The target is an adenylyltransferase SoFic-like C-terminal domain-containing protein from Bacteroidota.

Target sequence: MVYDRTKPHLTNQLITDILNQMDSTIEYAKTRIKWYTKEVNELLFSQPYIKPKLLGKTLQVTFRTTLTKYFSELTDAGILISEKEGKEVFYINEDLIRILES

Starting nanobody, numbered sequentially along the chain: QVQLQESGGGLVQAGGSLRLSCAASGRDTSTYSMGWFRQAPGKEREFVAAINGSGGSTNYADSVKGRFTISRDNAKNTVYLQMNSLKPEDTAVYYCAASHLFSLRGNADYWGQGTQVTVSS

Predicted starting complex, target first:
Amino acid sequence: MVYDRTKPHLTNQLITDILNQMDSTIEYAKTRIKWYTKEVNELLFSQPYIKPKLLGKTLQVTFRTTLTKYFSELTDAGILISEKEGKEVFYINEDLIRILES
Amino acid sequence: QVQLQESGGGLVQAGGSLRLSCAASGRDTSTYSMGWFRQAPGKEREFVAAINGSGGSTNYADSVKGRFTISRDNAKNTVYLQMNSLKPEDTAVYYCAASHLFSLRGNADYWGQGTQVTVSS
């Protein structure tokens, strides 16, 4: 099989690095964020950009003020960063992006 | 619990090279991401380079890409920063950091005391 050089590759090394970072992150987050679960950790490492709706679905939370507080806890802990693109705010798992770009 | 000790700083001419070491003690750090930050007088501390626990992934600030190389030896609990083609703008106190998080954006769990690097023109 020939890998397509125009698309991202997930090598065994990248998969191992992602899994190791997931393990490190959940151990870090469990002591700092009461509502952080294994399911949240899997969500944050399933994609580099995290939509508020997906976190709300995972935690069964519908109020925007509660979701804003949860994202603030994640950014204060350094697990996510926020970036503004015009009027939109995006939440980014920078650790995942860095692993994928290495 | 984790103590980080930098070494290898000093005075070097522009265009020269220097190798920093950071020895960790207190516990095994092979599962931590480790890295380097620097702070020049009057400036905020800035990220330089990071390496994940396995050594399989690295990242660098744009200002040092192609000149600096981070590496680690987990048997020695030590991380290295090879700094080549040094510029006066690289003058700073260099801090070793260890974290559960790979990004190391000032969220590191442990910090060293720093080692001075001075690049003269």

All structures here, and all verdicts on whether a change strengthens, weakens or maintains binding, come from computation rather than measurement.

The first design combines p.Ser54Gly in CDR2 with p.Arg105Thr in CDR3, and is predicted to be harmful. In the parent (the best design so far), Ser54 hydrogen-bonds to target Asp17, while Arg105 forms a salt bridge with target Glu94, despite the like charge of target Arg98 nearby. Glycine has no hydroxyl and threonine no charge, so either loss could matter. The variant cannot be placed reliably on the target.

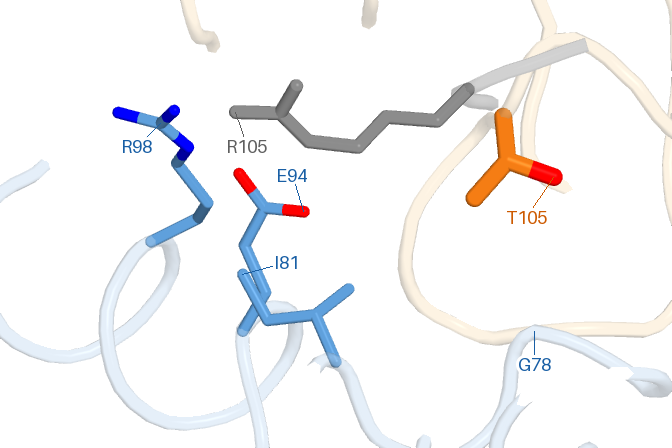
The p.Arg105Thr change overlaid on the parent's pose near target Glu94 and Arg98, with the old side chain gray, the new one orange and target residues blue. Throughout, dashed lines are the polar contacts of just the one model drawn; the text follows the consensus of the predictions, so the two can differ.

Pairing p.Leu101Asn with p.Arg105Asn in CDR3 is predicted to be very harmful. The parent's Leu101 rests against target Tyr28 and Gly78, a patch that probably suits a hydrocarbon better than a polar amide. The Glu94 salt bridge is also given up, and no dependable pose emerges.

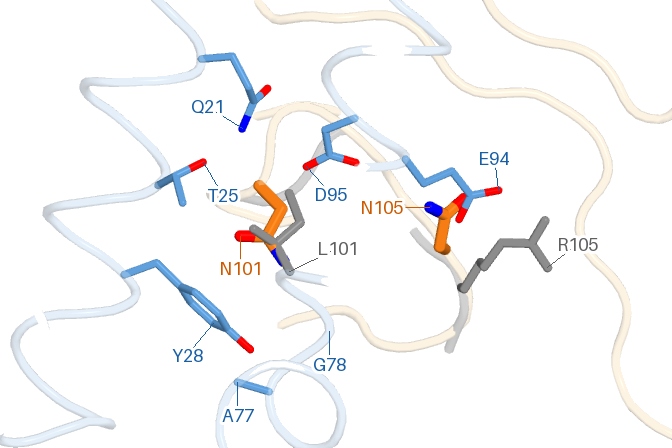
The p.Leu101Asn and p.Arg105Asn changes overlaid on the parent's pose near target Tyr28, Gly78 and Glu94.

Together, p.Tyr32Met in CDR1, p.Ser57Tyr in CDR2 and p.Leu101Phe in CDR3 are predicted to be harmless, though no improvement. Phe101 keeps leucine's contacts and extends to target Ile79 and Asp95, suggesting room for a larger hydrophobic group. Tyr57 leans on target Ser102 but gives up serine's hydrogen bonds to it and to Asp17. Met32 grazes target Ser24, where tyrosine had no steady contact. Gains and losses may cancel, and the parent stays.

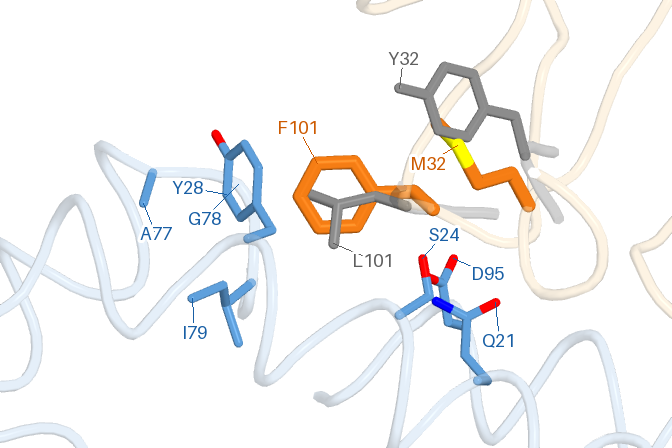
The p.Leu101Phe and p.Tyr32Met changes with target Ser24, Tyr28, Ile79 and Asp95.

A design with p.Ser54Met in CDR2 and p.Asn107Asp in CDR3 is predicted to be strongly harmful. Methionine cannot supply serine's hydrogen bond to target Asp17, and aspartate puts a charge where Asn107 only brushed target Tyr28 and Gly78. With the pose uncertain, neither can be singled out.

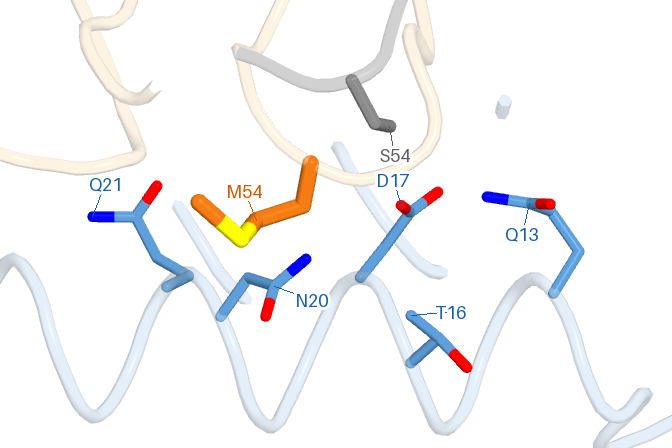
The p.Ser54Met change overlaid on the parent's pose near target Gln13 and Asp17.

Introducing p.Gly56Arg in CDR2 and p.His100Tyr in CDR3 is predicted to be very helpful. Gly56 hardly reached the target, whereas arginine lies along target Gln13 and forms a salt bridge with Asp17. Tyr100 keeps histidine's backbone hydrogen bonds to target Gln21 and Ser24, and its larger ring adds Glu27 to the contacts with Ser24 and Tyr28. Both plausibly contribute, and this design becomes the parent.

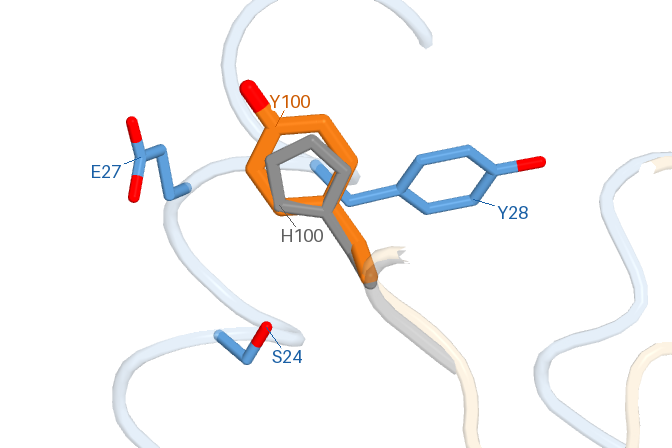
The p.His100Tyr change with target Ser24, Glu27 and Tyr28.

The combination of p.Asn52Ser in CDR2 with p.Leu101Ala and p.Phe102Pro in CDR3 is predicted to be severely harmful. The parent's Asn52 hydrogen-bonds to target Asp17, Leu101 covers target Thr25, Tyr28 and Gly78, and Phe102 sits against target Asp95 and Arg98, bonding to Asp95 through its backbone. All the replacements are smaller, and proline lacks a backbone NH to donate. No convincing pose remains.

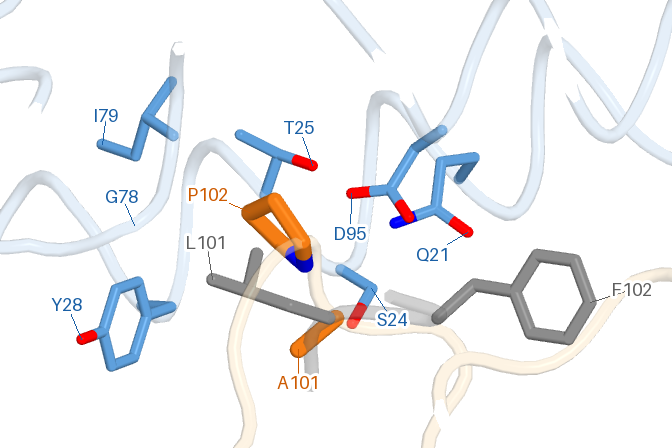
The p.Leu101Ala and p.Phe102Pro changes with target Thr25, Tyr28, Gly78 and Asp95.

For p.Leu101Ser with p.Arg105Leu, both in CDR3, the predicted effect is very harmful. Serine is probably too small and polar to cover target Thr25 and Tyr28. In this parent Arg105 lies against target Ile81, and leucine offers hydrocarbon but neither arginine's reach nor its charge. The binding geometry is unresolved.

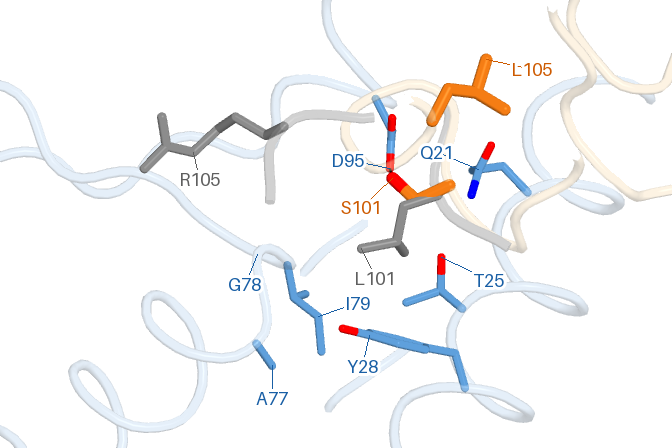
The p.Leu101Ser and p.Arg105Leu changes with target Thr25, Tyr28 and Gly78.

Next, p.Asn59Tyr in CDR2 joins p.Arg105Asn in CDR3, and the pair is predicted to be highly harmful. The parent's Asn59 touches and hydrogen-bonds to target Arg98, an arrangement a bulky ring may disturb. Asparagine at 105 may fall short of target Ile81. No trustworthy pose is available to test either idea.

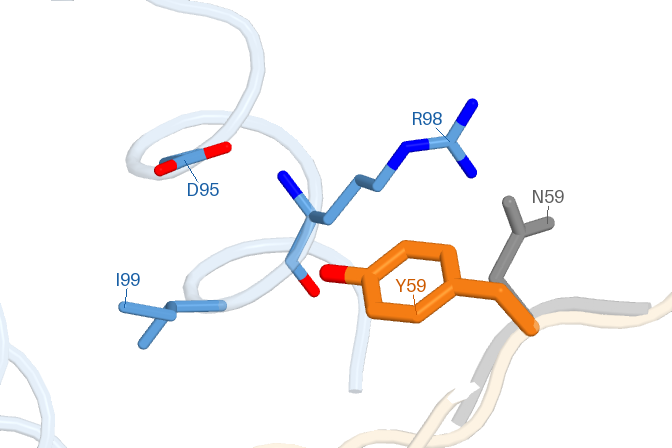
The p.Asn59Tyr change overlaid on the parent's pose near target Asp95, Arg98 and Ile99.

Within CDR2, p.Ser54Gly plus p.Asn59Asp is predicted to be harmful. Asp59 turns the hydrogen bond with target Arg98 into a salt bridge, but Gly54 loses its hydrogen bond to target Asp17 and only skims that residue. The lost hydroxyl may outweigh the new charge pair, since exposed salt bridges often add little.

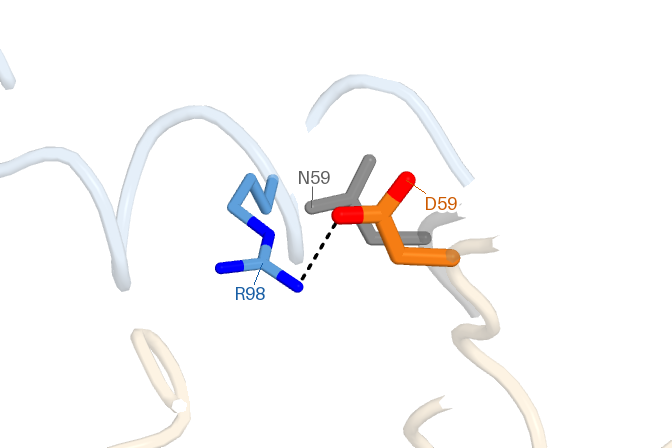
The p.Asn59Asp change with target Arg98.

Combining p.Arg56Lys in CDR2 with p.Tyr100Phe and p.Leu101Ser in CDR3 is predicted to be very harmful. Lysine keeps the charge that pairs with target Asp17, and phenylalanine keeps the ring that meets target Glu27 and Tyr28. Serine is the most drastic replacement and so the likeliest cause, although the change is not isolated and the pose is unreliable.

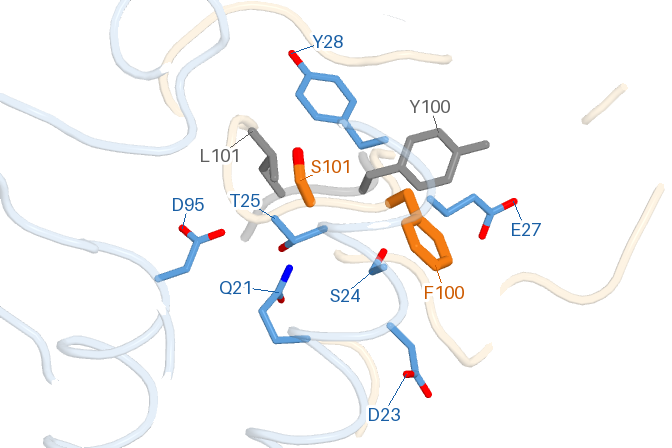
The p.Tyr100Phe and p.Leu101Ser changes overlaid on the parent's pose near target Ser24, Thr25, Glu27 and Tyr28.

The CDR3 pair p.Ser103Asn and p.Arg105Met is predicted to be strongly harmful. Like serine, Asn103 bonds to target Asp95 through its backbone, and it trades the side-chain bond there for bonds to target Glu94 and the Gly78 backbone. Met105, however, loses target Ile81 and finds no steady partner. Binder residues Asn52, Ser57 and Asn59 also lose hydrogen bonds, so local gains can accompany losses across the interface.

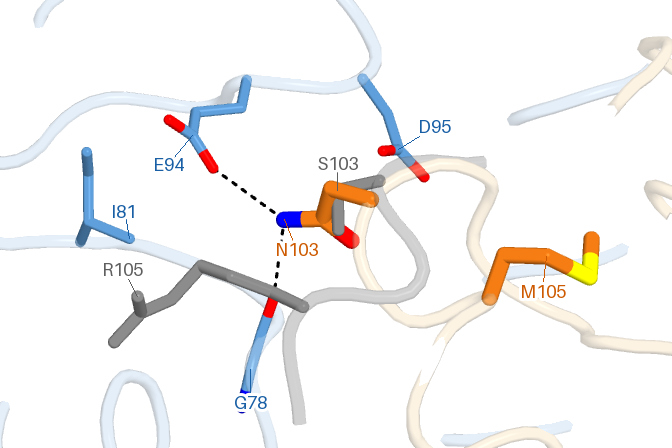
The p.Ser103Asn and p.Arg105Met changes with target Gly78, Ile81, Glu94 and Asp95.

At the same positions, p.Ser103Phe with p.Arg105Lys is predicted to be very harmful. The hydrogen bonds to target Asp95 and the contact with target Ile81 disappear, neither new residue engages steadily, and the nanobody shifts. A large nonpolar ring seems a poor partner for Asp95, and keeping a positive charge at 105 does not rescue the design.

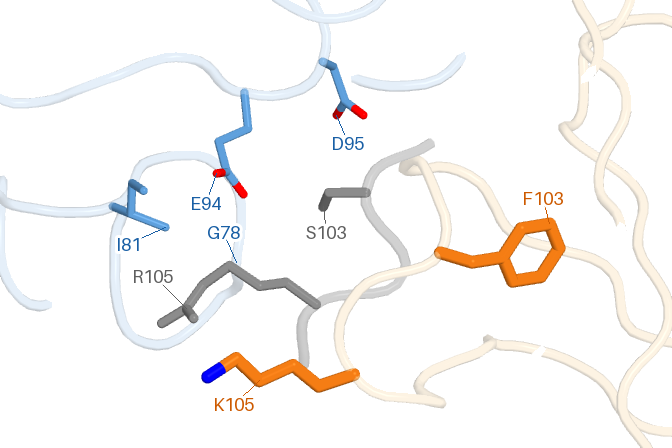
The p.Ser103Phe and p.Arg105Lys changes with target Ile81, Glu94 and Asp95.

A design carrying p.Ser57Val in CDR2 with p.Ser103Asn and p.Asn107Gly in CDR3 is predicted to be helpful. Val57 exchanges a hydrogen bond to target Ser102 for close contact with Arg98, Ile99 and Ser102, whose carbon atoms can suit a small hydrophobic group. Asn103 preserves serine's bonds to target Asp95 and adds one to the Gly78 backbone. Position 107 has no steady contact before or after. Asn103 here accompanies Arg105, hinting that methionine was the earlier problem. All three changes pass into the new parent.

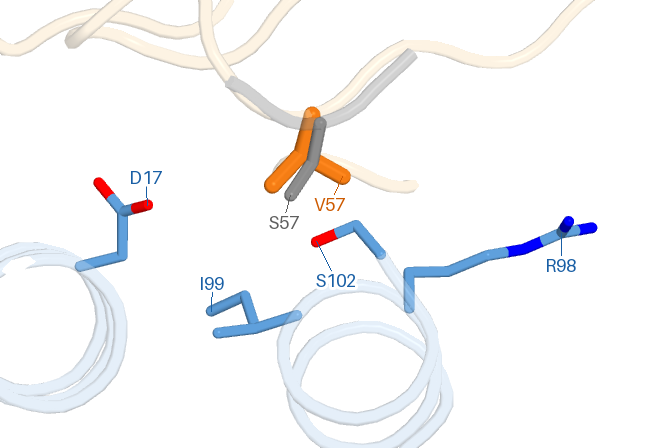
The p.Ser57Val change with target Arg98, Ile99 and Ser102.

Reverting CDR2 through p.Arg56Gly and p.Val57Ser is predicted to be severely harmful. Glycine forfeits arginine's salt bridge to target Asp17, its hydrogen bond to the Ile99 backbone and its close fit along Gln13 and Leu14. Ser57 regains a bond to target Ser102 but loses valine's nonpolar contacts. At least one of the parent's two side chains appears important.

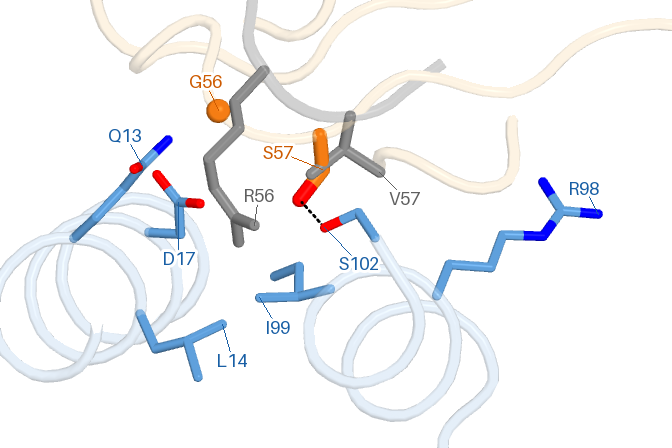
The p.Arg56Gly and p.Val57Ser changes with target Gln13, Asp17, Ile99 and Ser102.

In CDR1, p.Ser30Gly with p.Ser33Thr is predicted to be helpful. Their own contacts do not explain why: position 30 has no steady partner either way, and Thr33 brushes target Gln21 just as serine did. Binder Arg105 gains a hydrogen bond to the backbone of target Gly78, so the effect may be indirect. This design becomes the parent.

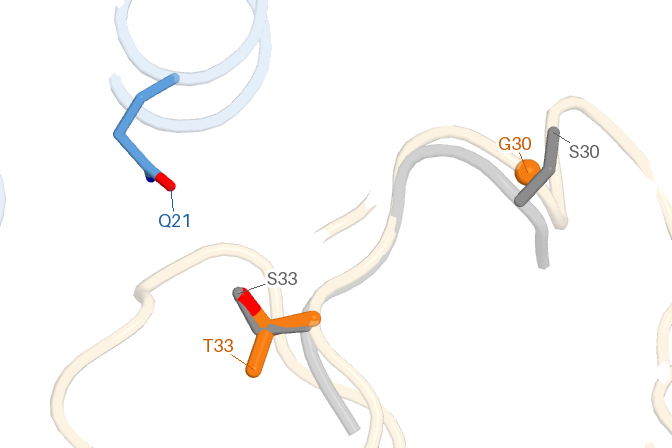
The p.Ser33Thr and p.Ser30Gly changes with target Gln21.

Bringing together p.Asn52Glu in CDR2 with p.Leu101Gly and p.Asp109Glu in CDR3 is predicted to be very harmful. Glu52 would place a negative charge beside target Asp17, asparagine's hydrogen-bond partner, and Gly101 removes the side chain covering target Thr25 and Tyr28. Glu109 lengthens an acid that touches Tyr28 and pairs with target Arg32. Any of these could contribute, and no pose is secure.

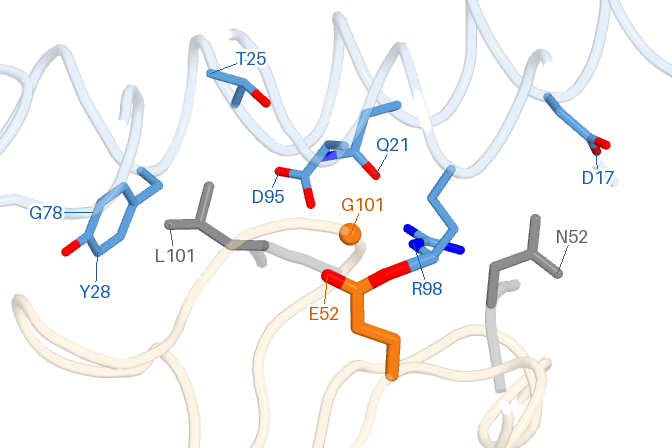
The p.Leu101Gly and p.Asn52Glu changes with target Asp17, Thr25 and Tyr28.

With p.Phe102Arg and p.Asp109Glu in CDR3, the design is predicted to be highly harmful. Arginine might pair with target Asp95, but it replaces a ring that also lies against the positively charged target Arg98. The longer Glu109 may fit the salt bridge to target Arg32 less well. Both explanations are tentative, as the complex cannot be modelled reliably.

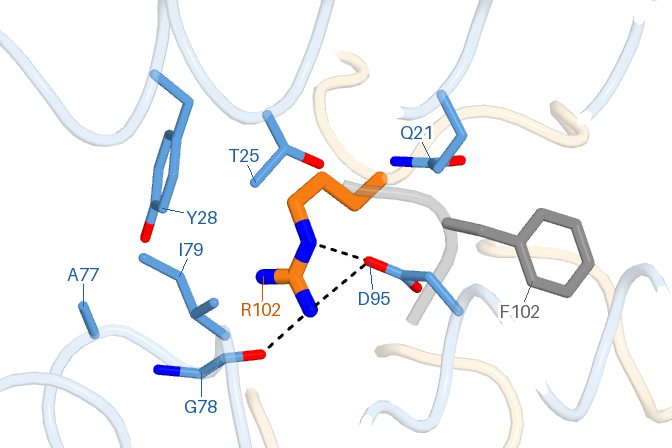
The p.Phe102Arg change with target Tyr28, Ile79 and Asp95.

Making p.Thr31Asn in CDR1 alongside p.Arg56Gly in CDR2 is predicted to be very harmful. Asn31 loses only a faint contact with target Ser24. Gly56 loses the contact with target Gln13, the Asp17 salt bridge and hydrogen bonds to the backbones of target Ile99 and Ser102. Because Val57 is retained this time, the result strengthens the case for Arg56.

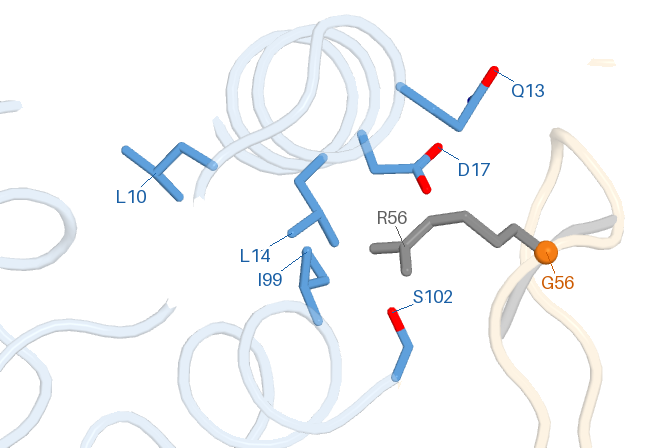
The p.Arg56Gly change with target Gln13, Asp17, Ile99 and Ser102.

The best design overall carries p.Ser30Gly, p.Ser33Thr, p.Gly56Arg, p.Ser57Val, p.His100Tyr, p.Ser103Asn and p.Asn107Gly. Together they are predicted to be very helpful relative to the start, and the interface is modelled with confidence.

Final sequence: QVQLQESGGGLVQAGGSLRLSCAASGRDTGTYTMGWFRQAPGKEREFVAAINGSGRVTNYADSVKGRFTISRDNAKNTVYLQMNSLKPEDTAVYYCAASYLFNLRGGADYWGQGTQVTVSS

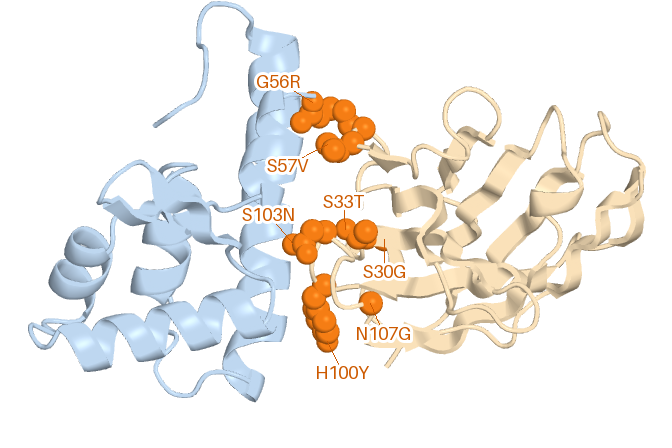
The whole final complex, with the target pale blue, the binder pale orange and side chains that differ from the start as orange spheres.

The predictions favor a binder that engages this mostly helical surface through CDR2 and CDR3, although changes always came in groups and individual preferences are inferred. In CDR2, they favor neutral hydrogen-bond donors at 52 and 54 facing target Asp17, and arginine at 56 to link Asp17 with the backbone at the target's C-terminal end. Compact, hydrophobic Val57 suits target Ile99, while Asn59 bonds to target Arg98.

In CDR3, they favor tyrosine at 100 against target Ser24, Glu27 and Tyr28, leucine or phenylalanine at 101 against target Tyr28 and Gly78, and phenylalanine at 102 beside target Asp95 and Arg98. Position 103 suits a small polar residue that bonds to Asp95. Arg105 reaches target Gly78 and Glu94, and every design replacing it is predicted to be harmful. Asp109 complements target Arg32.

The predictions argue against small or polar residues at 101, proline or arginine at 102, a bulky ring at 103, a longer acid at 109, and either adding negative charge or removing hydrogen-bond donors beside target Asp17.